# Designing a nanobody against a cyanobacterial FHA domain

A tryptophan, its broad indole ring presented on a β-strand, was the most distinctive residue of this binding site. It belonged to the target, an FHA domain-containing protein from Cyanophyceae, and the binder was a 123-residue nanobody (VHH). All structures and binding effects described here were computed, not measured.

Target sequence: MSQPTQPDSVTQLQAHQPRLVHVRTGTVVQIPRHQNVLLMGKPNDHLPPDINVAVFPDADVVSRIHARLVVQDAQLAIEDMGSTNGTYVNGQRLRPGERCSLQVGDWIALGKEDKVTFLLQQE

Starting nanobody: QVQLVETGGGLVQAGGSLRLSCVASGGTSSIATMGWFRQAPGKERDFVAGILKSSTITYYQDSVKGRFTISRDNAKNTVYLQMNSLKPEDTAVYYCKARTRITDGYARERAVWGRGTLVTVSS

Residues are numbered sequentially along each chain, not by an antibody scheme. At the start, the binder's Thr33, Leu52, Ile57 and Tyr59 surrounded the target's tryptophan, Trp107, while CDR3 lay along target residues that included Glu98, Gln103 and Asp106. At each step, a script mutated the baseline, meaning the best binder so far.

## 1. A111I

With A111I, the modelled complex seemed far more loosely bound. The binder's Ala111, in CDR3, had only grazed the target's Gln103, and with isoleucine there the nanobody could not be placed reliably. A larger, β-branched side chain may have crowded this spot or disturbed the loop. The baseline was unchanged.

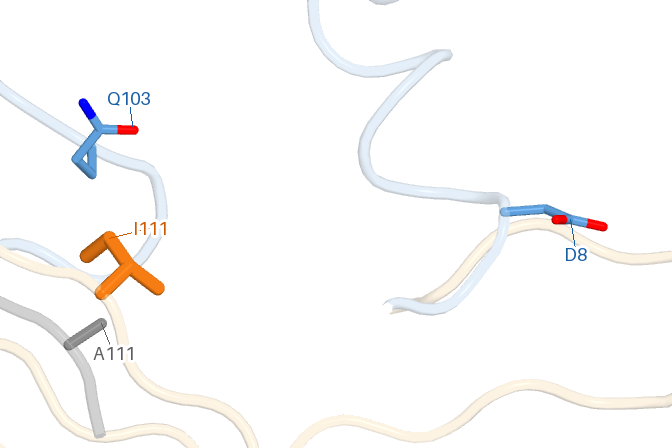
A111I near the target's Asp8 and Gln103, with the old side chain in gray, the new one in orange and target residues in blue. These views use one predicted model apiece and draw its polar contacts as dashes; some don't hold up in repeat predictions, and the text doesn't count them.

## 2. I57L + K97Q

The I57L + K97Q variant was expected to bind more strongly than the baseline. In CDR2, Ile57 had touched the target's Trp107 and Asp114, whereas leucine lay against Trp107, Val23, Arg24 and Thr117. In CDR3, Lys97 had hydrogen-bonded to the backbone of the target's Val104, and glutamine found no lasting partner. The nanobody repositioned, however, and its Arg99 bonded to the backbone of the target's Val104 and Gly105.

Leucine branches farther from the backbone than isoleucine, which may have helped it reach across the surface, but neither mutation was tested alone. Both entered the baseline.

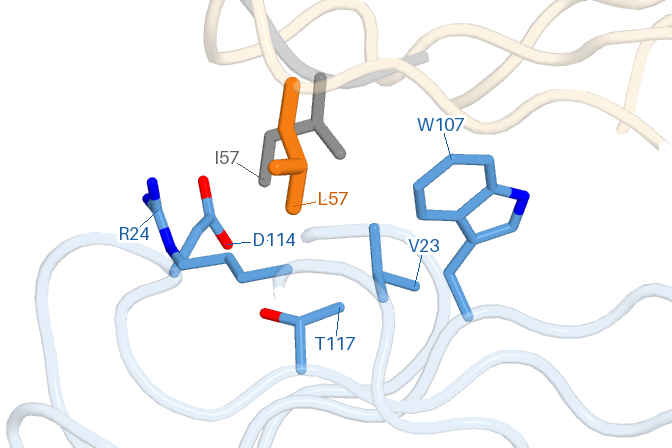
I57L with the target's Val23, Arg24, Trp107, Asp114 and Thr117.

## 3. R110Y

Predicted binding after R110Y was weaker. The binder's Arg110, in CDR3, had formed a salt bridge with the target's Asp106 and a hydrogen bond to the backbone of its Ser101. Tyrosine held no persistent contact, the binder moved, and its Arg99 lost the bond to the target's Gly105. A neutral ring was probably a poor substitute for a flexible, positive donor beside a carboxylate. Arg110 stayed.

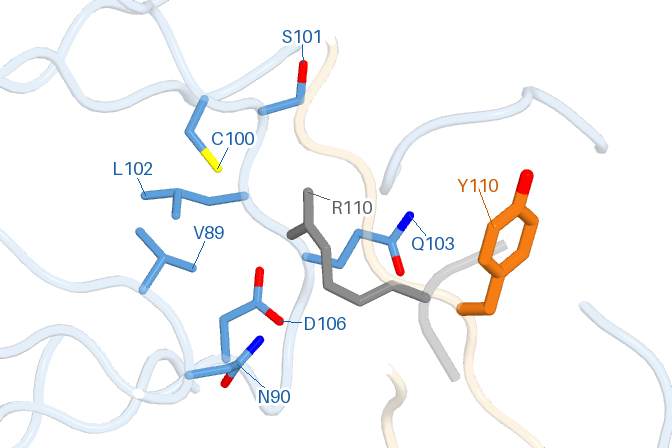
R110Y with the target's Val89, Asn90, Cys100, Ser101, Leu102, Gln103 and Asp106.

## 4. A32L

Against the baseline, the A32L variant won on predicted affinity. This CDR1 position rested against the target's Asn90 both before and after, so no new partner explained the gain. The longer leucine plausibly covered more of the same surface, since even a polar residue offers atoms for close packing. Leu32 was carried forward.

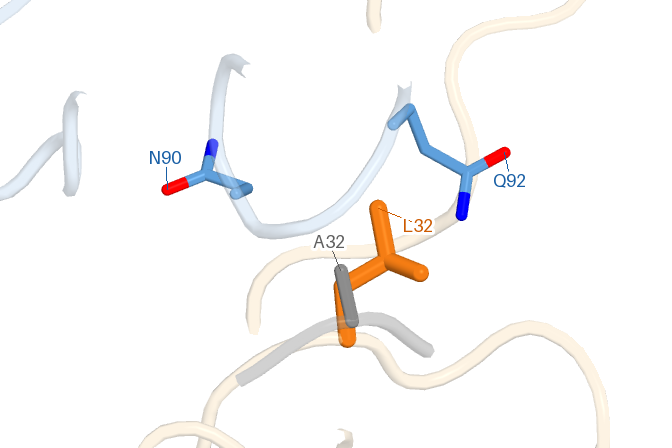
A32L beside the target's Asn90 and Gln92.

## 5. Y59F

Relative to the baseline, Y59F probably bound worse in the model. The binder's Tyr59, in CDR2, sat on a hydrophobic patch formed by the target's Val21, Val23, Trp107 and Leu119. Phenylalanine kept all these neighbours, although the binder's Leu57 lost touch with the target's Arg24. The hydroxyl thus appeared to matter, but it had shown no hydrogen bond to the target, and the contacts left its role unclear. Tyr59 was retained.

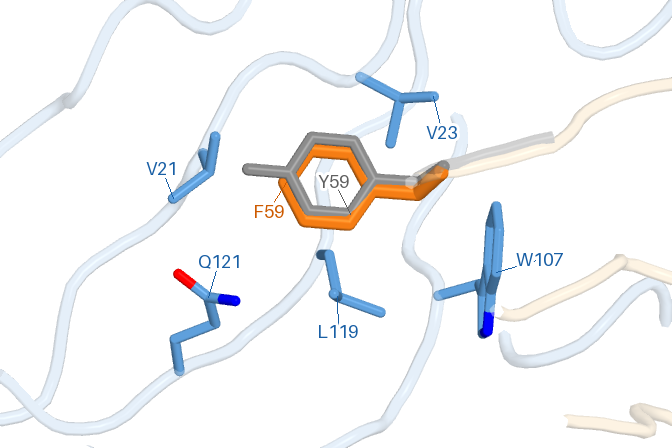
Y59F among the target's Val21, Val23, Trp107, Leu119 and Gln121.

## 6. E109Q

With E109Q, the predicted complex seemed more tightly bound. In the baseline, Glu109 of CDR3 had no stable hold on the target. Glutamine hydrogen-bonded to the target's Asn90 and to the backbone of its Val89. As the nanobody resettled, framework residues Phe37 and Phe47 met the target's Val104 and Gly105, respectively, while the binder's Ser54 and Ser55 gave up bonds to the target's Asp114.

An amide can donate hydrogen bonds, which a carboxylate cannot, and it brings no negative charge toward the target's Asp106. Either property could have helped. Gln109 joined the baseline.

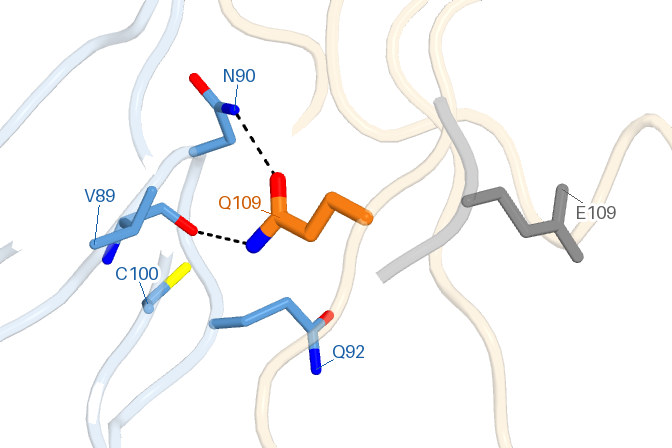
E109Q with the target's Val89, Asn90, Gln92 and Cys100, the old binder overlaid on the new pose.

## 7. G50L + Y106D

The G50L + Y106D variant was expected to bind far more weakly than the baseline. Gly50, in CDR2, had just brushed the target's Trp107, and Tyr106, in CDR3, had lightly touched the target's Arg95 and Glu98. No trustworthy arrangement emerged for the mutant complex. Leucine might have crowded the tryptophan, or aspartate might have been repelled by the glutamate, but this step could not separate the two. Neither was kept.

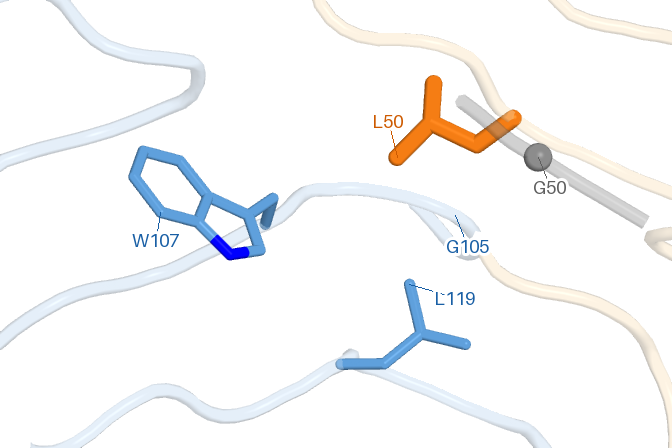
G50L near the target's Gly105, Trp107 and Leu119.

## 8. Y59L + Y106L

Computed binding after Y59L + Y106L was much weaker. The binder's Leu59 still touched the target's Val23, Trp107 and Leu119 but no longer reached Val21, and its Leu106 made no consistent contact. The binder's Phe37 and Phe47 lost the target's Val104 and Gly105, and its Ala107 lost a backbone hydrogen bond to the target's Glu98. With both aromatic rings removed together, the cost could not be assigned from this step alone. The baseline stood.

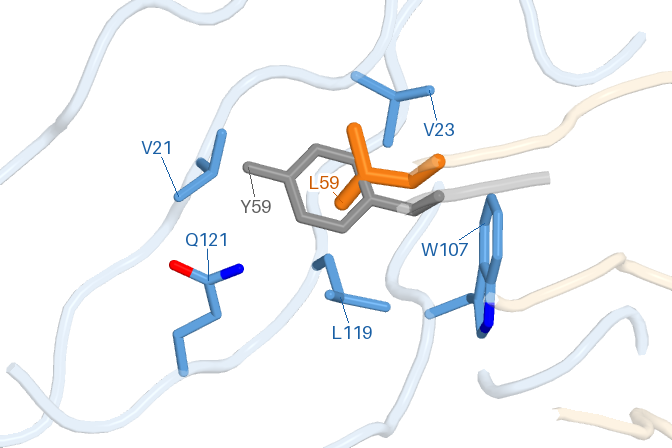
Y59L with the target's Val21, Val23, Trp107, Leu119 and Gln121.

## 9. L32V

Against the baseline, the L32V variant lost on predicted affinity. Valine kept the contact with the target's Asn90 and added one with its Gln92, so having more neighbours did not mean a better fit. Because both alanine and valine fared worse than leucine at this CDR1 position, side-chain length was the likely advantage. Leu32 remained.

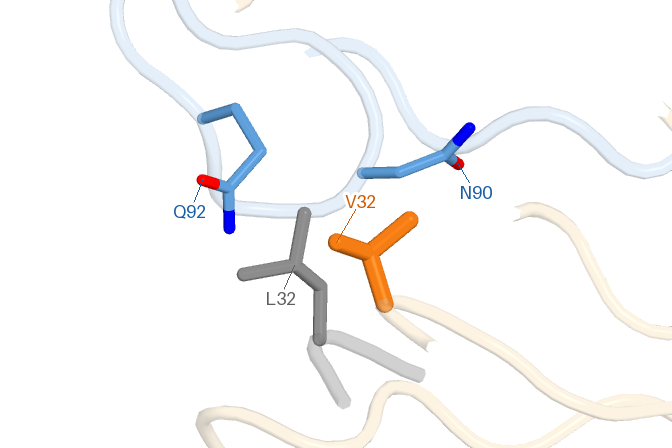
L32V beside the target's Asn90 and Gln92.

## 10. G105D

Relative to the baseline, G105D was predicted to bind about the same. The binder's Gly105, in CDR3, had only skimmed the target's Arg95. Aspartate placed a negative charge near the target's Glu98 without an evident penalty, perhaps because water screened the charges at this edge of the interface. The mutation was not adopted.

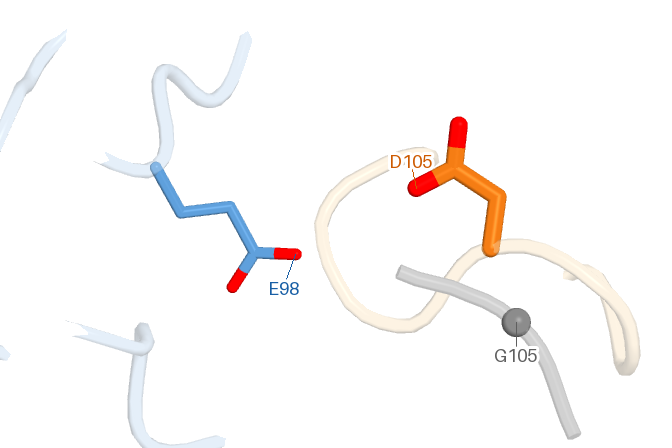
G105D near the target's Glu98.

## 11. G50K

With G50K, the computed complex seemed much more loosely bound. Where glycine had hardly met the target's Trp107, lysine pressed against that ring, hydrogen-bonded to the target's Asn90 and Gly105 backbone, and formed a salt bridge with its Asp106. Meanwhile, the binder's Phe47 lost the target's Gly105, and its Leu57 lost the target's Thr117.

The new bonds looked attractive, but fitting a long side chain into a glycine's space probably strained the surrounding packing. Burying a charge also costs hydration that new bonds may not repay. Gly50 stayed.

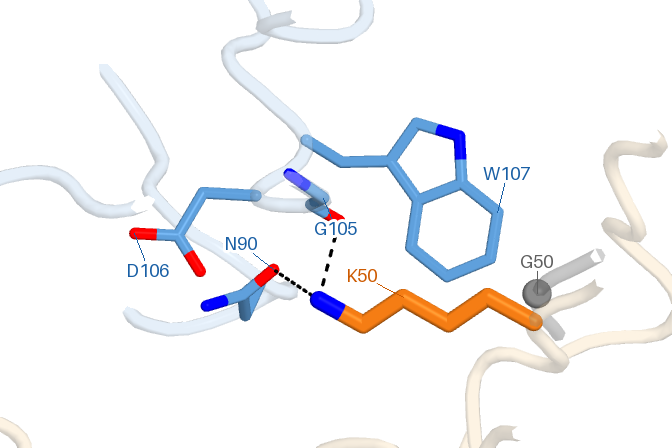
G50K among the target's Asn90, Gly105, Asp106 and Trp107.

## 12. L57I + Q109E

The L57I + Q109E variant, which restored two starting residues, was expected to bind far more weakly than the baseline. The binder's Ile57 touched only the target's Asp114, giving up Trp107 and Thr117. Its Glu109 still bonded to the target's Asn90, but lost the Val89 backbone and sat near the like-charged Asp106. The nanobody moved, breaking its framework contacts with the target's Val104 and Gly105.

The result agreed with the preference for glutamine in step 6, although it did not isolate position 57. The baseline kept Leu57 and Gln109.

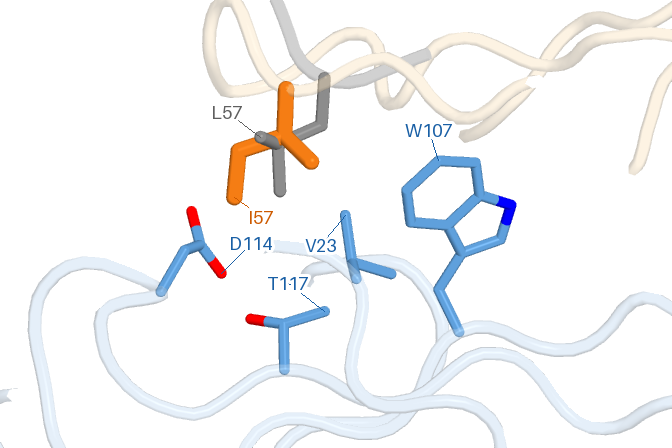
L57I with the target's Val23, Trp107, Asp114 and Thr117.

## 13. Y106F

Predicted binding after Y106F was essentially the same. Phenylalanine lay more fully against the target's Arg95 and Glu98 than tyrosine had, and the binder's Gln109 gained a hydrogen bond to the target's Gln92. Neither brought a net benefit. Unlike the hydroxyl at position 59, this one appeared dispensable. The baseline retained Tyr106.

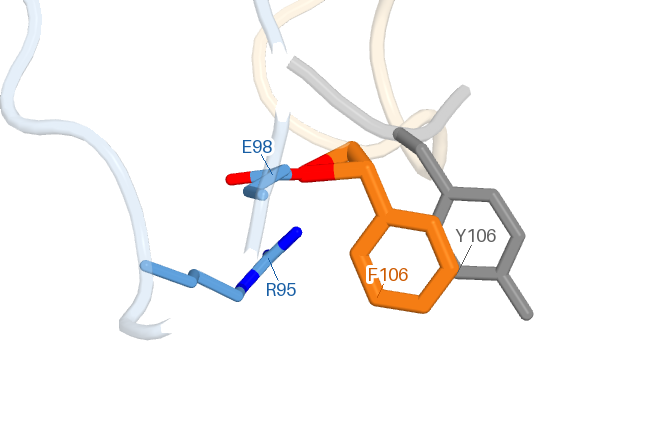
Y106F beside the target's Arg95 and Glu98.

## 14. Y59L

Against the baseline, the Y59L variant lost heavily on predicted affinity. As in step 8, leucine fell short of the target's Val21, and the binder's Phe37 and Phe47 came away from the target's Val104 and Gly105. This mutation alone was therefore enough for a large loss. Since phenylalanine had cost less, a broad, flat ring probably helped span the patch and seat the framework. Tyr59 stayed.

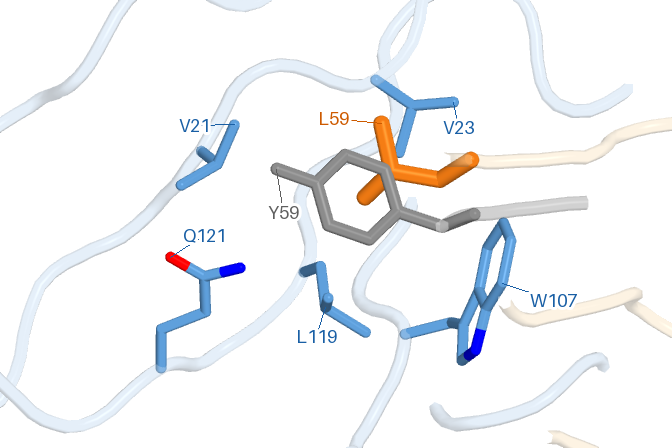
Y59L among the target's Val21, Val23, Trp107, Leu119 and Gln121.

## 15. G50A + S55G

Relative to the baseline, G50A + S55G probably bound worse in the model. In CDR2, Ala50 made fuller contact with the target's Trp107, while Gly55 lost serine's faint contact with the target's Asp114. The binder's Phe47 and Tyr59 also reached the target's Gln121. Even a methyl group may have been too much at position 50, but the added glycine could equally have loosened the loop. Neither mutation was carried forward.

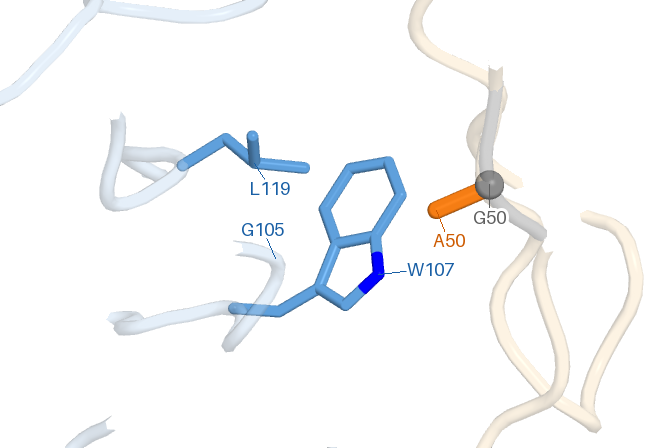
G50A near the target's Gly105, Trp107 and Leu119.

## The resulting design

The best design overall was the baseline reached in step 6, carrying A32L + I57L + K97Q + E109Q. It was predicted to bind far better than the starting nanobody, with a confidently modelled interface.

Final nanobody: QVQLVETGGGLVQAGGSLRLSCVASGGTSSILTMGWFRQAPGKERDFVAGILKSSTLTYYQDSVKGRFTISRDNAKNTVYLQMNSLKPEDTAVYYCQARTRITDGYARQRAVWGRGTLVTVSS

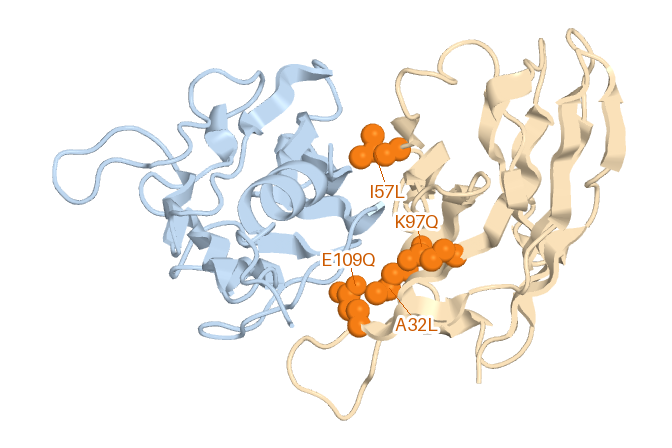
The whole final complex, with the target in pale blue, the binder in pale orange and side chains that differ from the start as orange spheres.

## What this target wanted from a binder

The predictions favored close packing around the target's Trp107, supplied by the binder's Thr33, Leu52, Leu57 and Tyr59. Position 59 did best with tyrosine, its ring spanning the target's Val21, Val23 and Leu119. Leucine at 57 belonged to the better designs, though it was never tested alone. Alongside, framework residues Phe37 and Phe47 covered the target's Val104 and Gly105.

Around the target's Asn90, the predictions favored leucine at binder position 32 and a neutral amide donor at 109. Positive charge suited the area around the target's Asp106: the binder's Arg99 formed a salt bridge there in the final complex, and replacing its Arg110 with tyrosine weakened predicted binding. Binder positions 105 and 106 tolerated aspartate and phenylalanine, respectively, without gain.

The changes to avoid, by these predictions, were loss of the ring at binder position 59, a negative charge at 109 and a bulky isoleucine at 111. Position 50 was safest as glycine, since every variant that filled it fared worse, even when it added contacts.